# Designing an antibody against a Spirochaetaceae transcriptional regulator

The target, a transcriptional regulator from Spirochaetaceae: MVQRFYFIEENEEIAGVYMDREIAREEAVYLKEDHPLDHFKLYSLTMAELENYPDEFDFAEDAGLVQHI

The starting antibody Fv, its heavy (HC) and light (LC) chains each numbered sequentially: VH: QVQLVQSGAEVKKPGASVKVSCKASGYTEGSNIYHWVRQAPGQGLEWMGTIAVKSRKTNYAQKFQGRVSMTRDTSTSTVYMELSSLRYEDTAVYYCARGPQSYLGGSYSDDSDVSDYWGQGTLVTVSS VL: QSVLTQPASVSGSPGQSITISCTGTSSDVERQHFGSWYQQHPGKAPKLMIYEVNKRGSGVSSRFSGSKSGNTASLTISGLQAEDEADYYCFSYRGFRYAVFGGGTKLTVL

A model of the two together, with the target as the first chain:
Amino acid sequence: MVQRFYFIEENEEIAGVYMDREIAREEAVYLKEDHPLDHFKLYSLTMAELENYPDEFDFAEDAGLVQHI
Amino acid sequence: QVQLVQSGAEVKKPGASVKVSCKASGYTEGSNIYHWVRQAPGQGLEWMGTIAVKSRKTNYAQKFQGRVSMTRDTSTSTVYMELSSLRYEDTAVYYCARGPQSYLGGSYSDDSDVSDYWGQGTLVTVSS
Amino acid sequence: QSVLTQPASVSGSPGQSITISCTGTSSDVERQHFGSWYQQHPGKAPKLMIYEVNKRGSGVSSRFSGSKSGNTASLTISGLQAEDEADYYCFSYRGFRYAVFGGGTKLTVL
């Protein structure tokens, strides 16, 4: 099964990471409602892709979503 | 398992600053996000903010914005919370904690090894 | 800005079930994937009991359960025991940016 991580950027900084697309989308809407002047971007990376994105990797690891082998 | 050991009790005067340390030891799973939470005598828990160790991202409760600073030293597995311009009402026990998802919402699976870890608490007394 | 409101105290007899409520001040509770419940005995650090609304933390008895309905989260403790006497806090986050504890509920087992 392909593991996918959904990231929210706020003003070009990572503000959240999620394992479920609909939860990530809902949280992005709520964040925009609370911070209407900020620019938000929702995107995703697979586990394989994540290894080439050190900032996103660190954020996902901090959140406890990356399993270590 | 994880053990979080905090620095000892402190007595400070109004207007001073305090820096509390929280050292992690032992095997860890789950989140690398440390929360700082305080509890004034006879009162409830109050969330102060977080520091994420790998990404170095911090988030502070609005009440403490401008007075609190959270840092980390990865070489010693230690995080710090510094509260400046101390007031009488800052007298409290200050806790560091590591929990699975207290700040970063994620739909993680039904993994039953989800745990939190708390330091023993550090009493900071602000008195004249 | 979110405020989480809990009753100041609840009580029950051994063997009974009790429920502690936690209500948000806006639609935050209904729209969010929160909430944890923490137990705190006097002089000790809090312990995670429930996370993500209804999932039990490691080693937590199945007597503890969580639920959500509308803008209110609930912690239910069945088969009350003397050691359940403690303070209980709900906890919520918002968008990786903000978190808050409820005011706490003192549970007395009579």

All structures and binding effects here are model predictions, which experiments might contradict.

## Candidate 1

Is HC S55M+S107D+Y108W a gain-of-affinity combination? No, predicted affinity falls. HC S55 hydrogen-bonds to target D62 and rests against target F59, while HC Y108 meets target L65. The variant cannot be placed reliably; methionine may crowd position 55, but any mutation could be responsible.

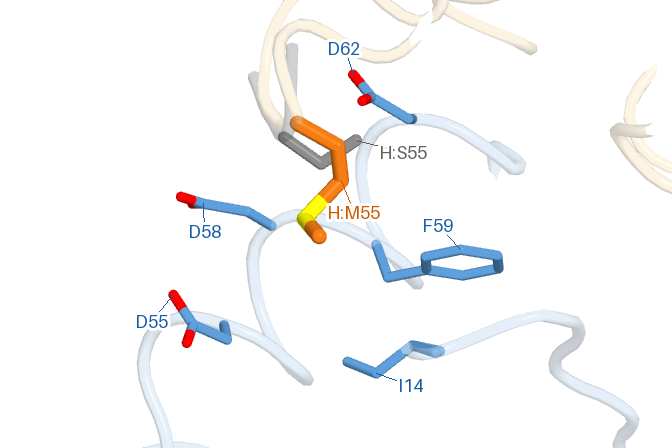
HC S55M near target D58, F59 and D62, with the old side chain gray, the new orange and the target blue. Each close-up shows one of several predicted models, with close polar atoms joined by dashes; some don't hold up in repeat predictions, and the text doesn't count them.

## Candidate 2

Should we worry that HC V53M + LC F34M might wreck binding? No, predicted binding improves, making this the parent sequence. HC 53 only grazes target D62 and LC 34 makes no lasting contact, before or after. HC N32 gains a hydrogen bond to target E61's backbone, suggesting an indirect effect.

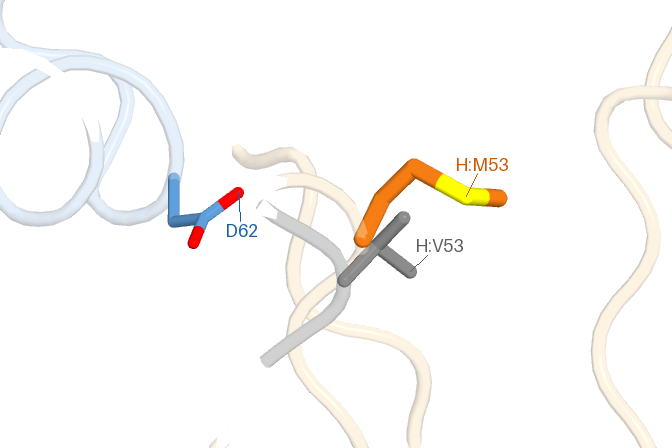
HC V53M beside target D62.

## Candidate 3

Does HC N32V+K54Y + LC R31L still hold the target as well? No, its predicted hold is far weaker, with no dependable pose. HC N32 hydrogen-bonds to target E61 and D62, HC K54 lies against this acidic patch, and LC R31 pairs with target E33. Losing an amide and positive charges plausibly suits this surface poorly.

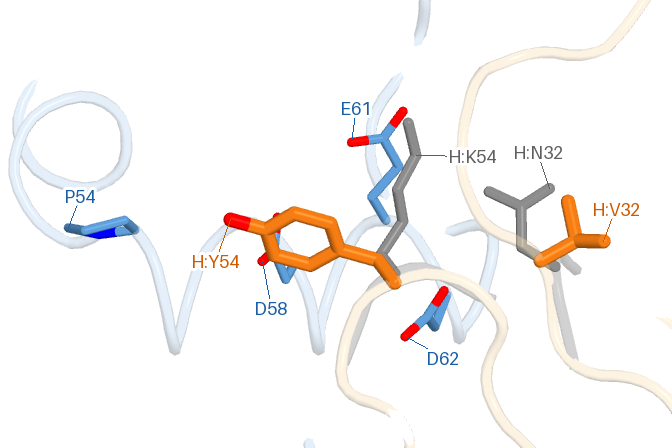
HC K54Y+N32V laid onto the earlier pose, near target D58, E61 and D62.

## Candidate 4

Is binding diminished by LC Q32R? Yes, in the model. Arginine forms a salt bridge with target E27 where glutamine had no stable contact, but LC H33 loses its hydrogen bond to target E26 and LC F96 leaves target Y18. Those losses may outweigh the gain.

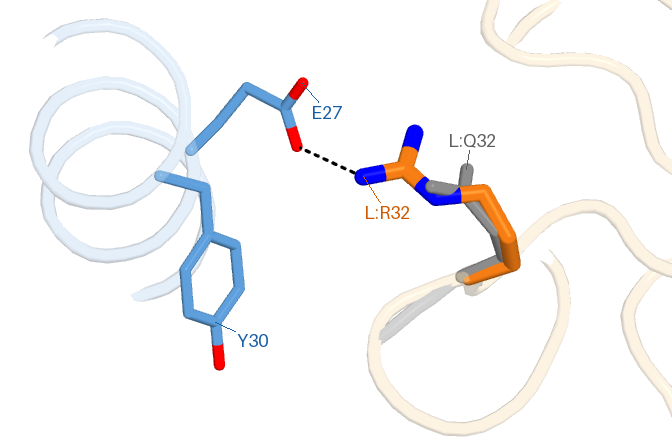
LC Q32R near target E27 and Y30.

## Candidate 5

Can you tell whether HC K57M+Y103W affects binding? It seems to: predicted binding weakens. Methionine keeps lysine's contact with target F59, but tryptophan loses tyrosine's faint touch on target A63 and L65. The contacts of HC N32 with target E61 and LC F96 with target Y18 also disappear, possibly explaining the decline.

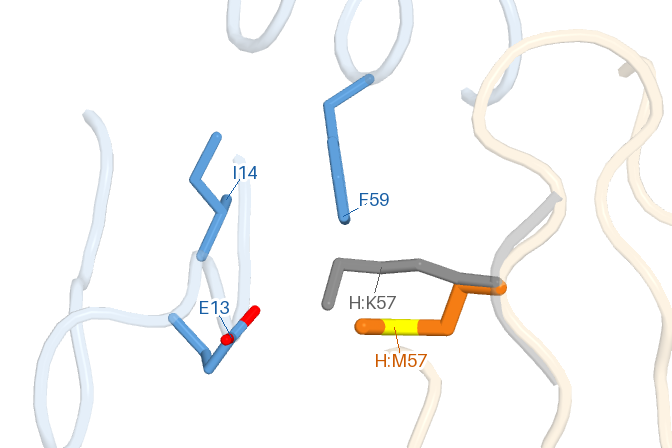
HC K57M near target E13, I14 and F59.

## Candidate 6

Does HC N32D + LC F96V gain affinity? No, predicted affinity drops sharply, and placement becomes uncertain. Aspartate brings negative charge to where HC N32 bonds with acidic target E61 and D62. Valine probably cannot cover target G16, V17, Y18 and F59 as LC F96's ring does. Either could be costly.

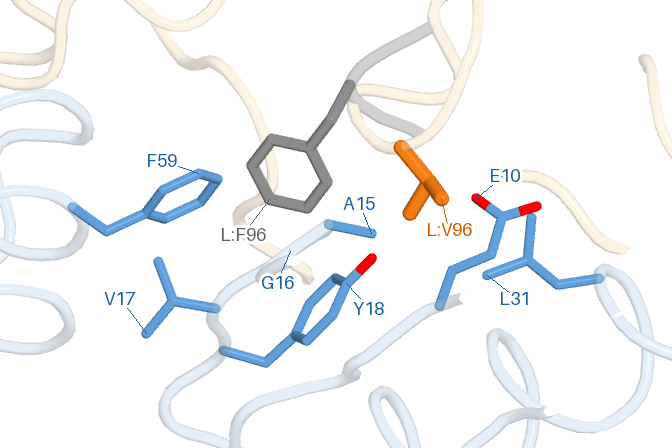
LC F96V near target G16, V17, Y18 and F59.

## Candidate 7

Should we fear for binding with HC S55K + LC F96V? Yes, it is predicted to worsen greatly, leaving no trustworthy pose. The LC ring is removed again, and long lysine replaces the serine bonded to target D62. Both F96V variants fare badly, implicating the ring, though neither isolates it.

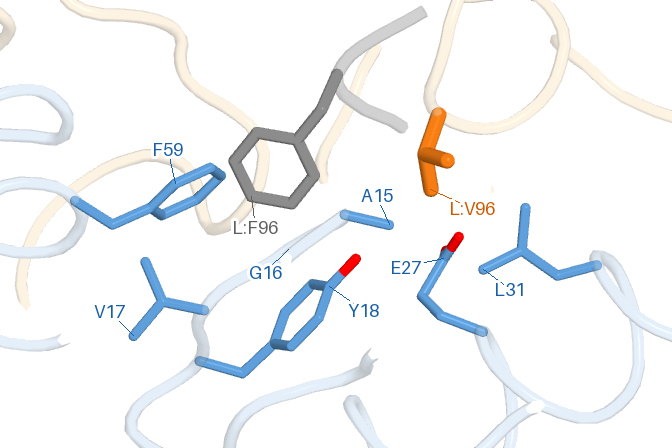
LC F96V near target V17, Y18 and F59.

## Candidate 8

Does HC A52G+D111N hold on as well as before? Yes, even better by prediction, and it becomes the parent sequence. Glycine only brushes target D62, which alanine pressed against, and HC 111 still makes no regular contact. Although LC F96 leaves target Y18, HC M53 gains a backbone hydrogen bond to target D62 and HC S55 settles against target D58 and F59. Perhaps CDR-H2 now sits closer.

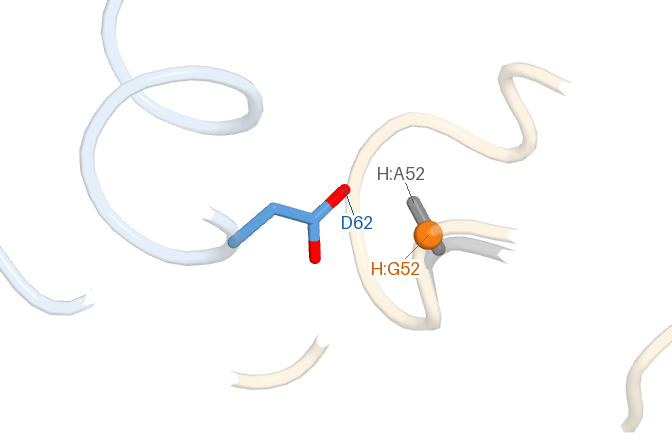
HC A52G beside target D62.

## Candidate 9

Is binding diminished in HC S55A+G99L+Y108P? No, predicted binding is enhanced, and all three mutations carry forward. Alanine gives up serine's side-chain bond to target D62 but keeps the backbone bond and the contacts with target D58 and F59, so smallness may matter more than the hydroxyl.

HC 99 and 108 lack lasting contacts before and after, yet may reshape CDR-H3: HC L104 gains a backbone bond with target M19 and contact with target L65. LC F96 also reaches target A63.

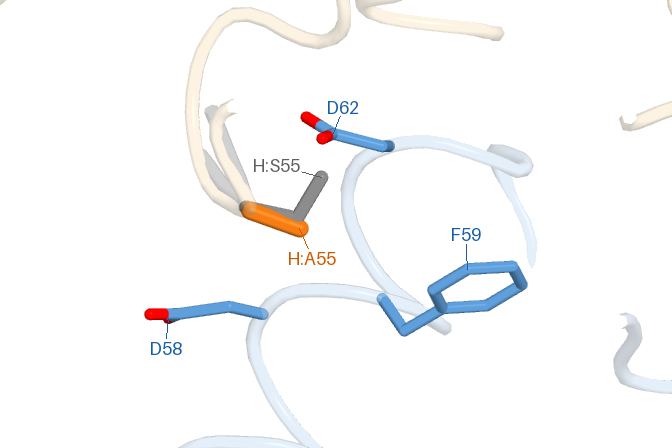
HC S55A near target D58, F59 and D62.

## Candidate 10

Does HC G105D affect binding? Apparently so: modelled binding weakens. Glycine skims target M19, D20 and I23. Aspartate takes over the backbone bond to target M19 and the contact with target L65, while HC L104 loses these and target Y18. The loop seems to slip.

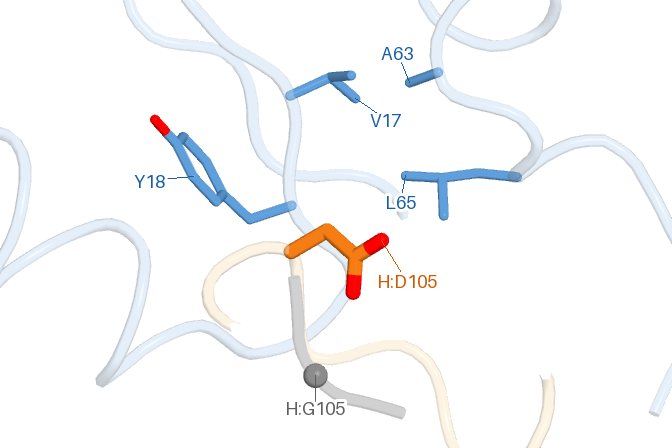
HC G105D near target Y18 and L65, with the old binder laid onto the new pose.

## Candidate 11

Is HC L104F+G105K an affinity-raising pair? No, it lowers predicted affinity. Phenylalanine keeps target Y18 and L65 and adds target I23, but lacks leucine's backbone bond to target M19. Lysine merely grazes target D20 and I23. With either charge faring poorly at HC 105, the loop may need glycine's flexibility.

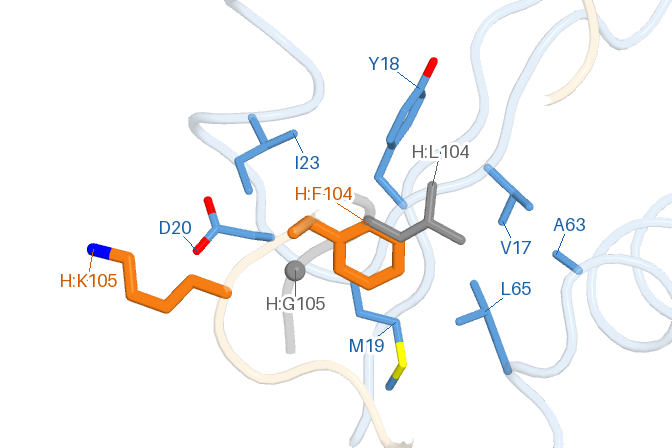
HC L104F+G105K near target Y18, M19, D20, I23 and L65.

## Candidate 12

Is there reason to worry about HC Q101G? Yes, binding is predicted to worsen. Only a faint contact with target A63 is lost directly, but HC L104 also lets go of target Y18 and M19. Glutamine may help support the loop.

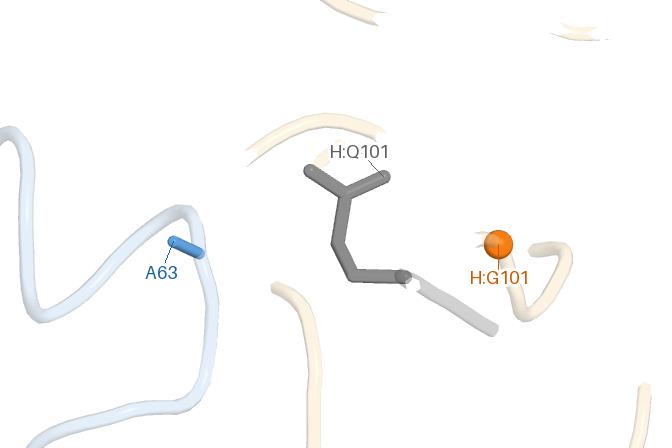
HC Q101G beside target A63.

## Candidate 13

Does HC G106L keep its grip on the target? Less well, the model predicts. Leucine brushes target M19, as glycine did, and also target L65, while LC R31 loses a salt bridge with target D34. These small changes offer no clear explanation.

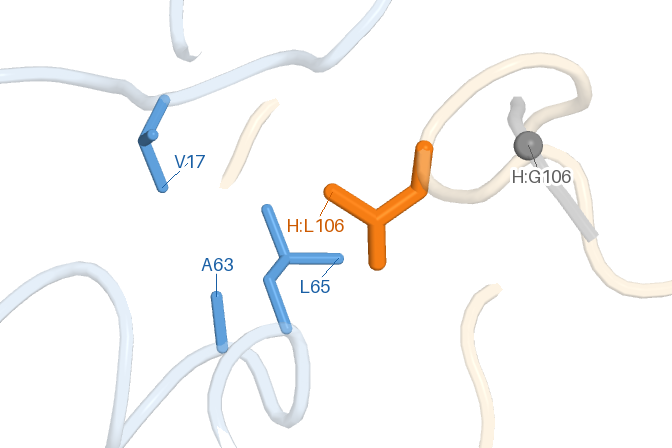
HC G106L near target V17, A63 and L65, with the old binder laid onto the new pose.

## Candidate 14

Is binding reduced by HC R56G? No, it is predicted to strengthen, giving a new parent sequence. Both residues only skim target D62, so contacts do not explain the gain. The bridge from LC R31 to target D34 vanishes here too, suggesting it is dispensable.

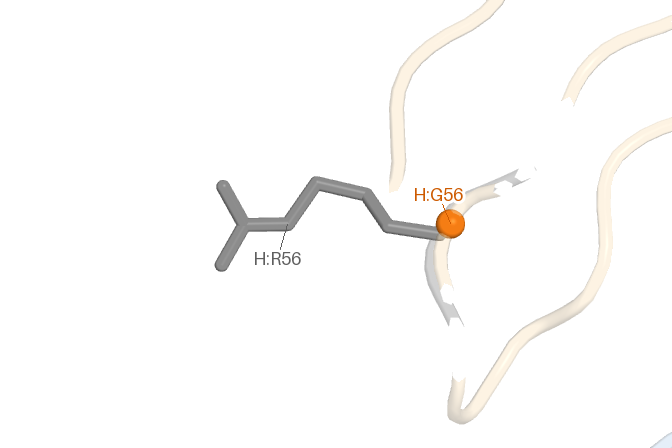
HC R56G, with no target residue close enough to draw.

## Candidate 15

Can you say whether LC R31L+Q32E affects binding? It doesn't appear to in the prediction, and the parent sequence stays. Leucine drops arginine's contact with target Y30, and LC 32 remains unengaged. This tolerance points toward the HC mutations in candidate 3, although the parent sequence differed.

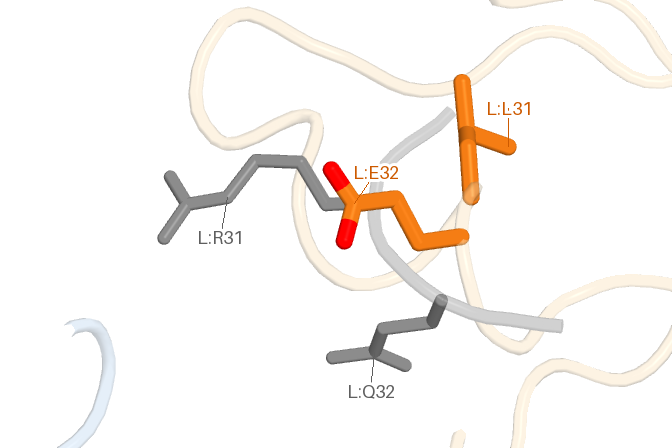
LC R31L+Q32E, with the old binder laid onto the new pose and no target residue nearby.

## Candidate 16

Is LC S27T a gain-of-affinity mutation? No, predicted affinity is about unchanged, so it is not kept. Serine's glancing contact with target Y30 goes, and HC K54 gains a salt bridge with target E61. This position looks peripheral.

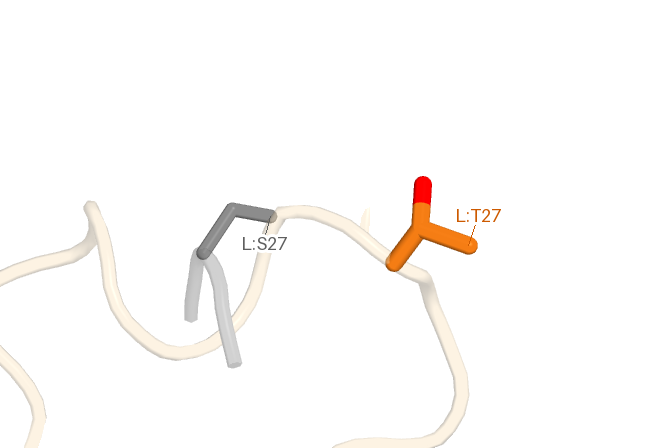
LC S27T, with the old binder laid onto the new pose and no target residue nearby.

## Candidate 17

Might HC S31R+G106F + LC R97H wreck binding? Yes, predicted binding is far worse. Histidine keeps LC R97's contact with target L31 but loses its salt bridge to target E10 and hydrogen bond to target H35, plausibly lacking the reach and charge. The hydrogen bonds from HC 31 and N32 to the backbone of target D62 and E61, respectively, also go. HC F106's new contact with target L65 apparently cannot compensate.

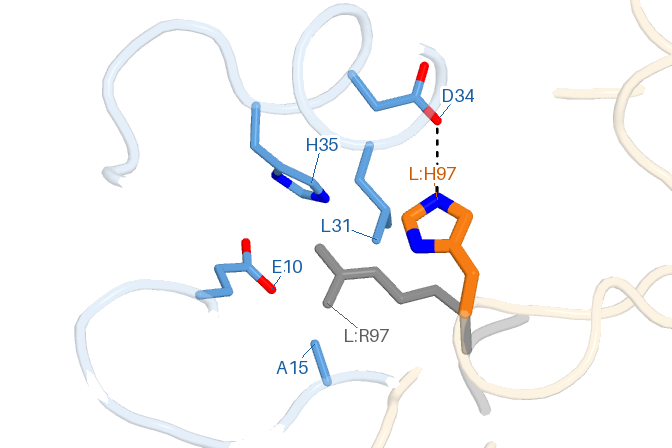
LC R97H near target E10, L31 and H35.

## Candidate 18

Does HC G30R+Y103F hold the target equally well? No, its modelled hold weakens. Arginine, like glycine, only grazes target E61 and G64, while phenylalanine keeps target I23 and adds target E27. HC N32 again loses its bond to target E61, a possible cause.

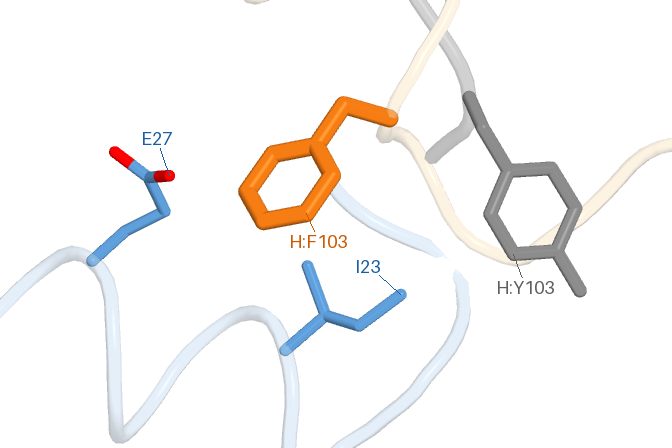
HC Y103F near target I23 and E27.

## What this target wants

The best design is candidate 14, predicted to bind far better than the start, with a confidently modelled interface. It carries HC A52G+V53M+S55A+R56G+G99L+Y108P+D111N and LC F34M.

Its sequence: VH: QVQLVQSGAEVKKPGASVKVSCKASGYTEGSNIYHWVRQAPGQGLEWMGTIGMKAGKTNYAQKFQGRVSMTRDTSTSTVYMELSSLRYEDTAVYYCARLPQSYLGGSPSDNSDVSDYWGQGTLVTVSS VL: QSVLTQPASVSGSPGQSITISCTGTSSDVERQHMGSWYQQHPGKAPKLMIYEVNKRGSGVSSRFSGSKSGNTASLTISGLQAEDEADYYCFSYRGFRYAVFGGGTKLTVL

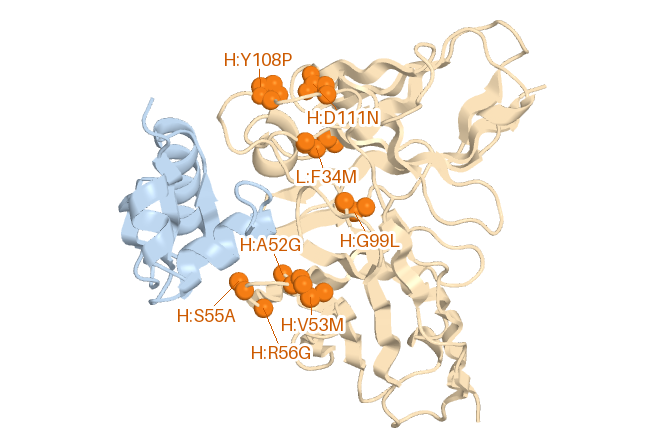
The final complex, target pale blue and binder pale orange, with changed side chains as orange spheres.

The predictions favor surrounding target E61 and D62 with hydrogen bonds, from small polar HC S31 and N32 and from the backbone of HC 53–55. They favor small residues at HC 52, 55 and 56, with lysines at HC 54 and 57 near target E61 and E13.

They also favor hydrophobic cover: an aromatic LC F96 over target G16–Y18, F59 and A63, HC Y103 against target I23, and HC L104 against target Y18 and L65, its backbone bonded to target M19. Long, positive LC R94 and R97 pair with target E27 and E10.

The predictions discourage replacing HC Q101, G105 or G106. Less certainly, since these mutations came in combinations, they discourage long side chains at HC 55 and replacing HC N32, LC F96 or LC R97. Above all, they discourage adding a contact at the expense of established ones.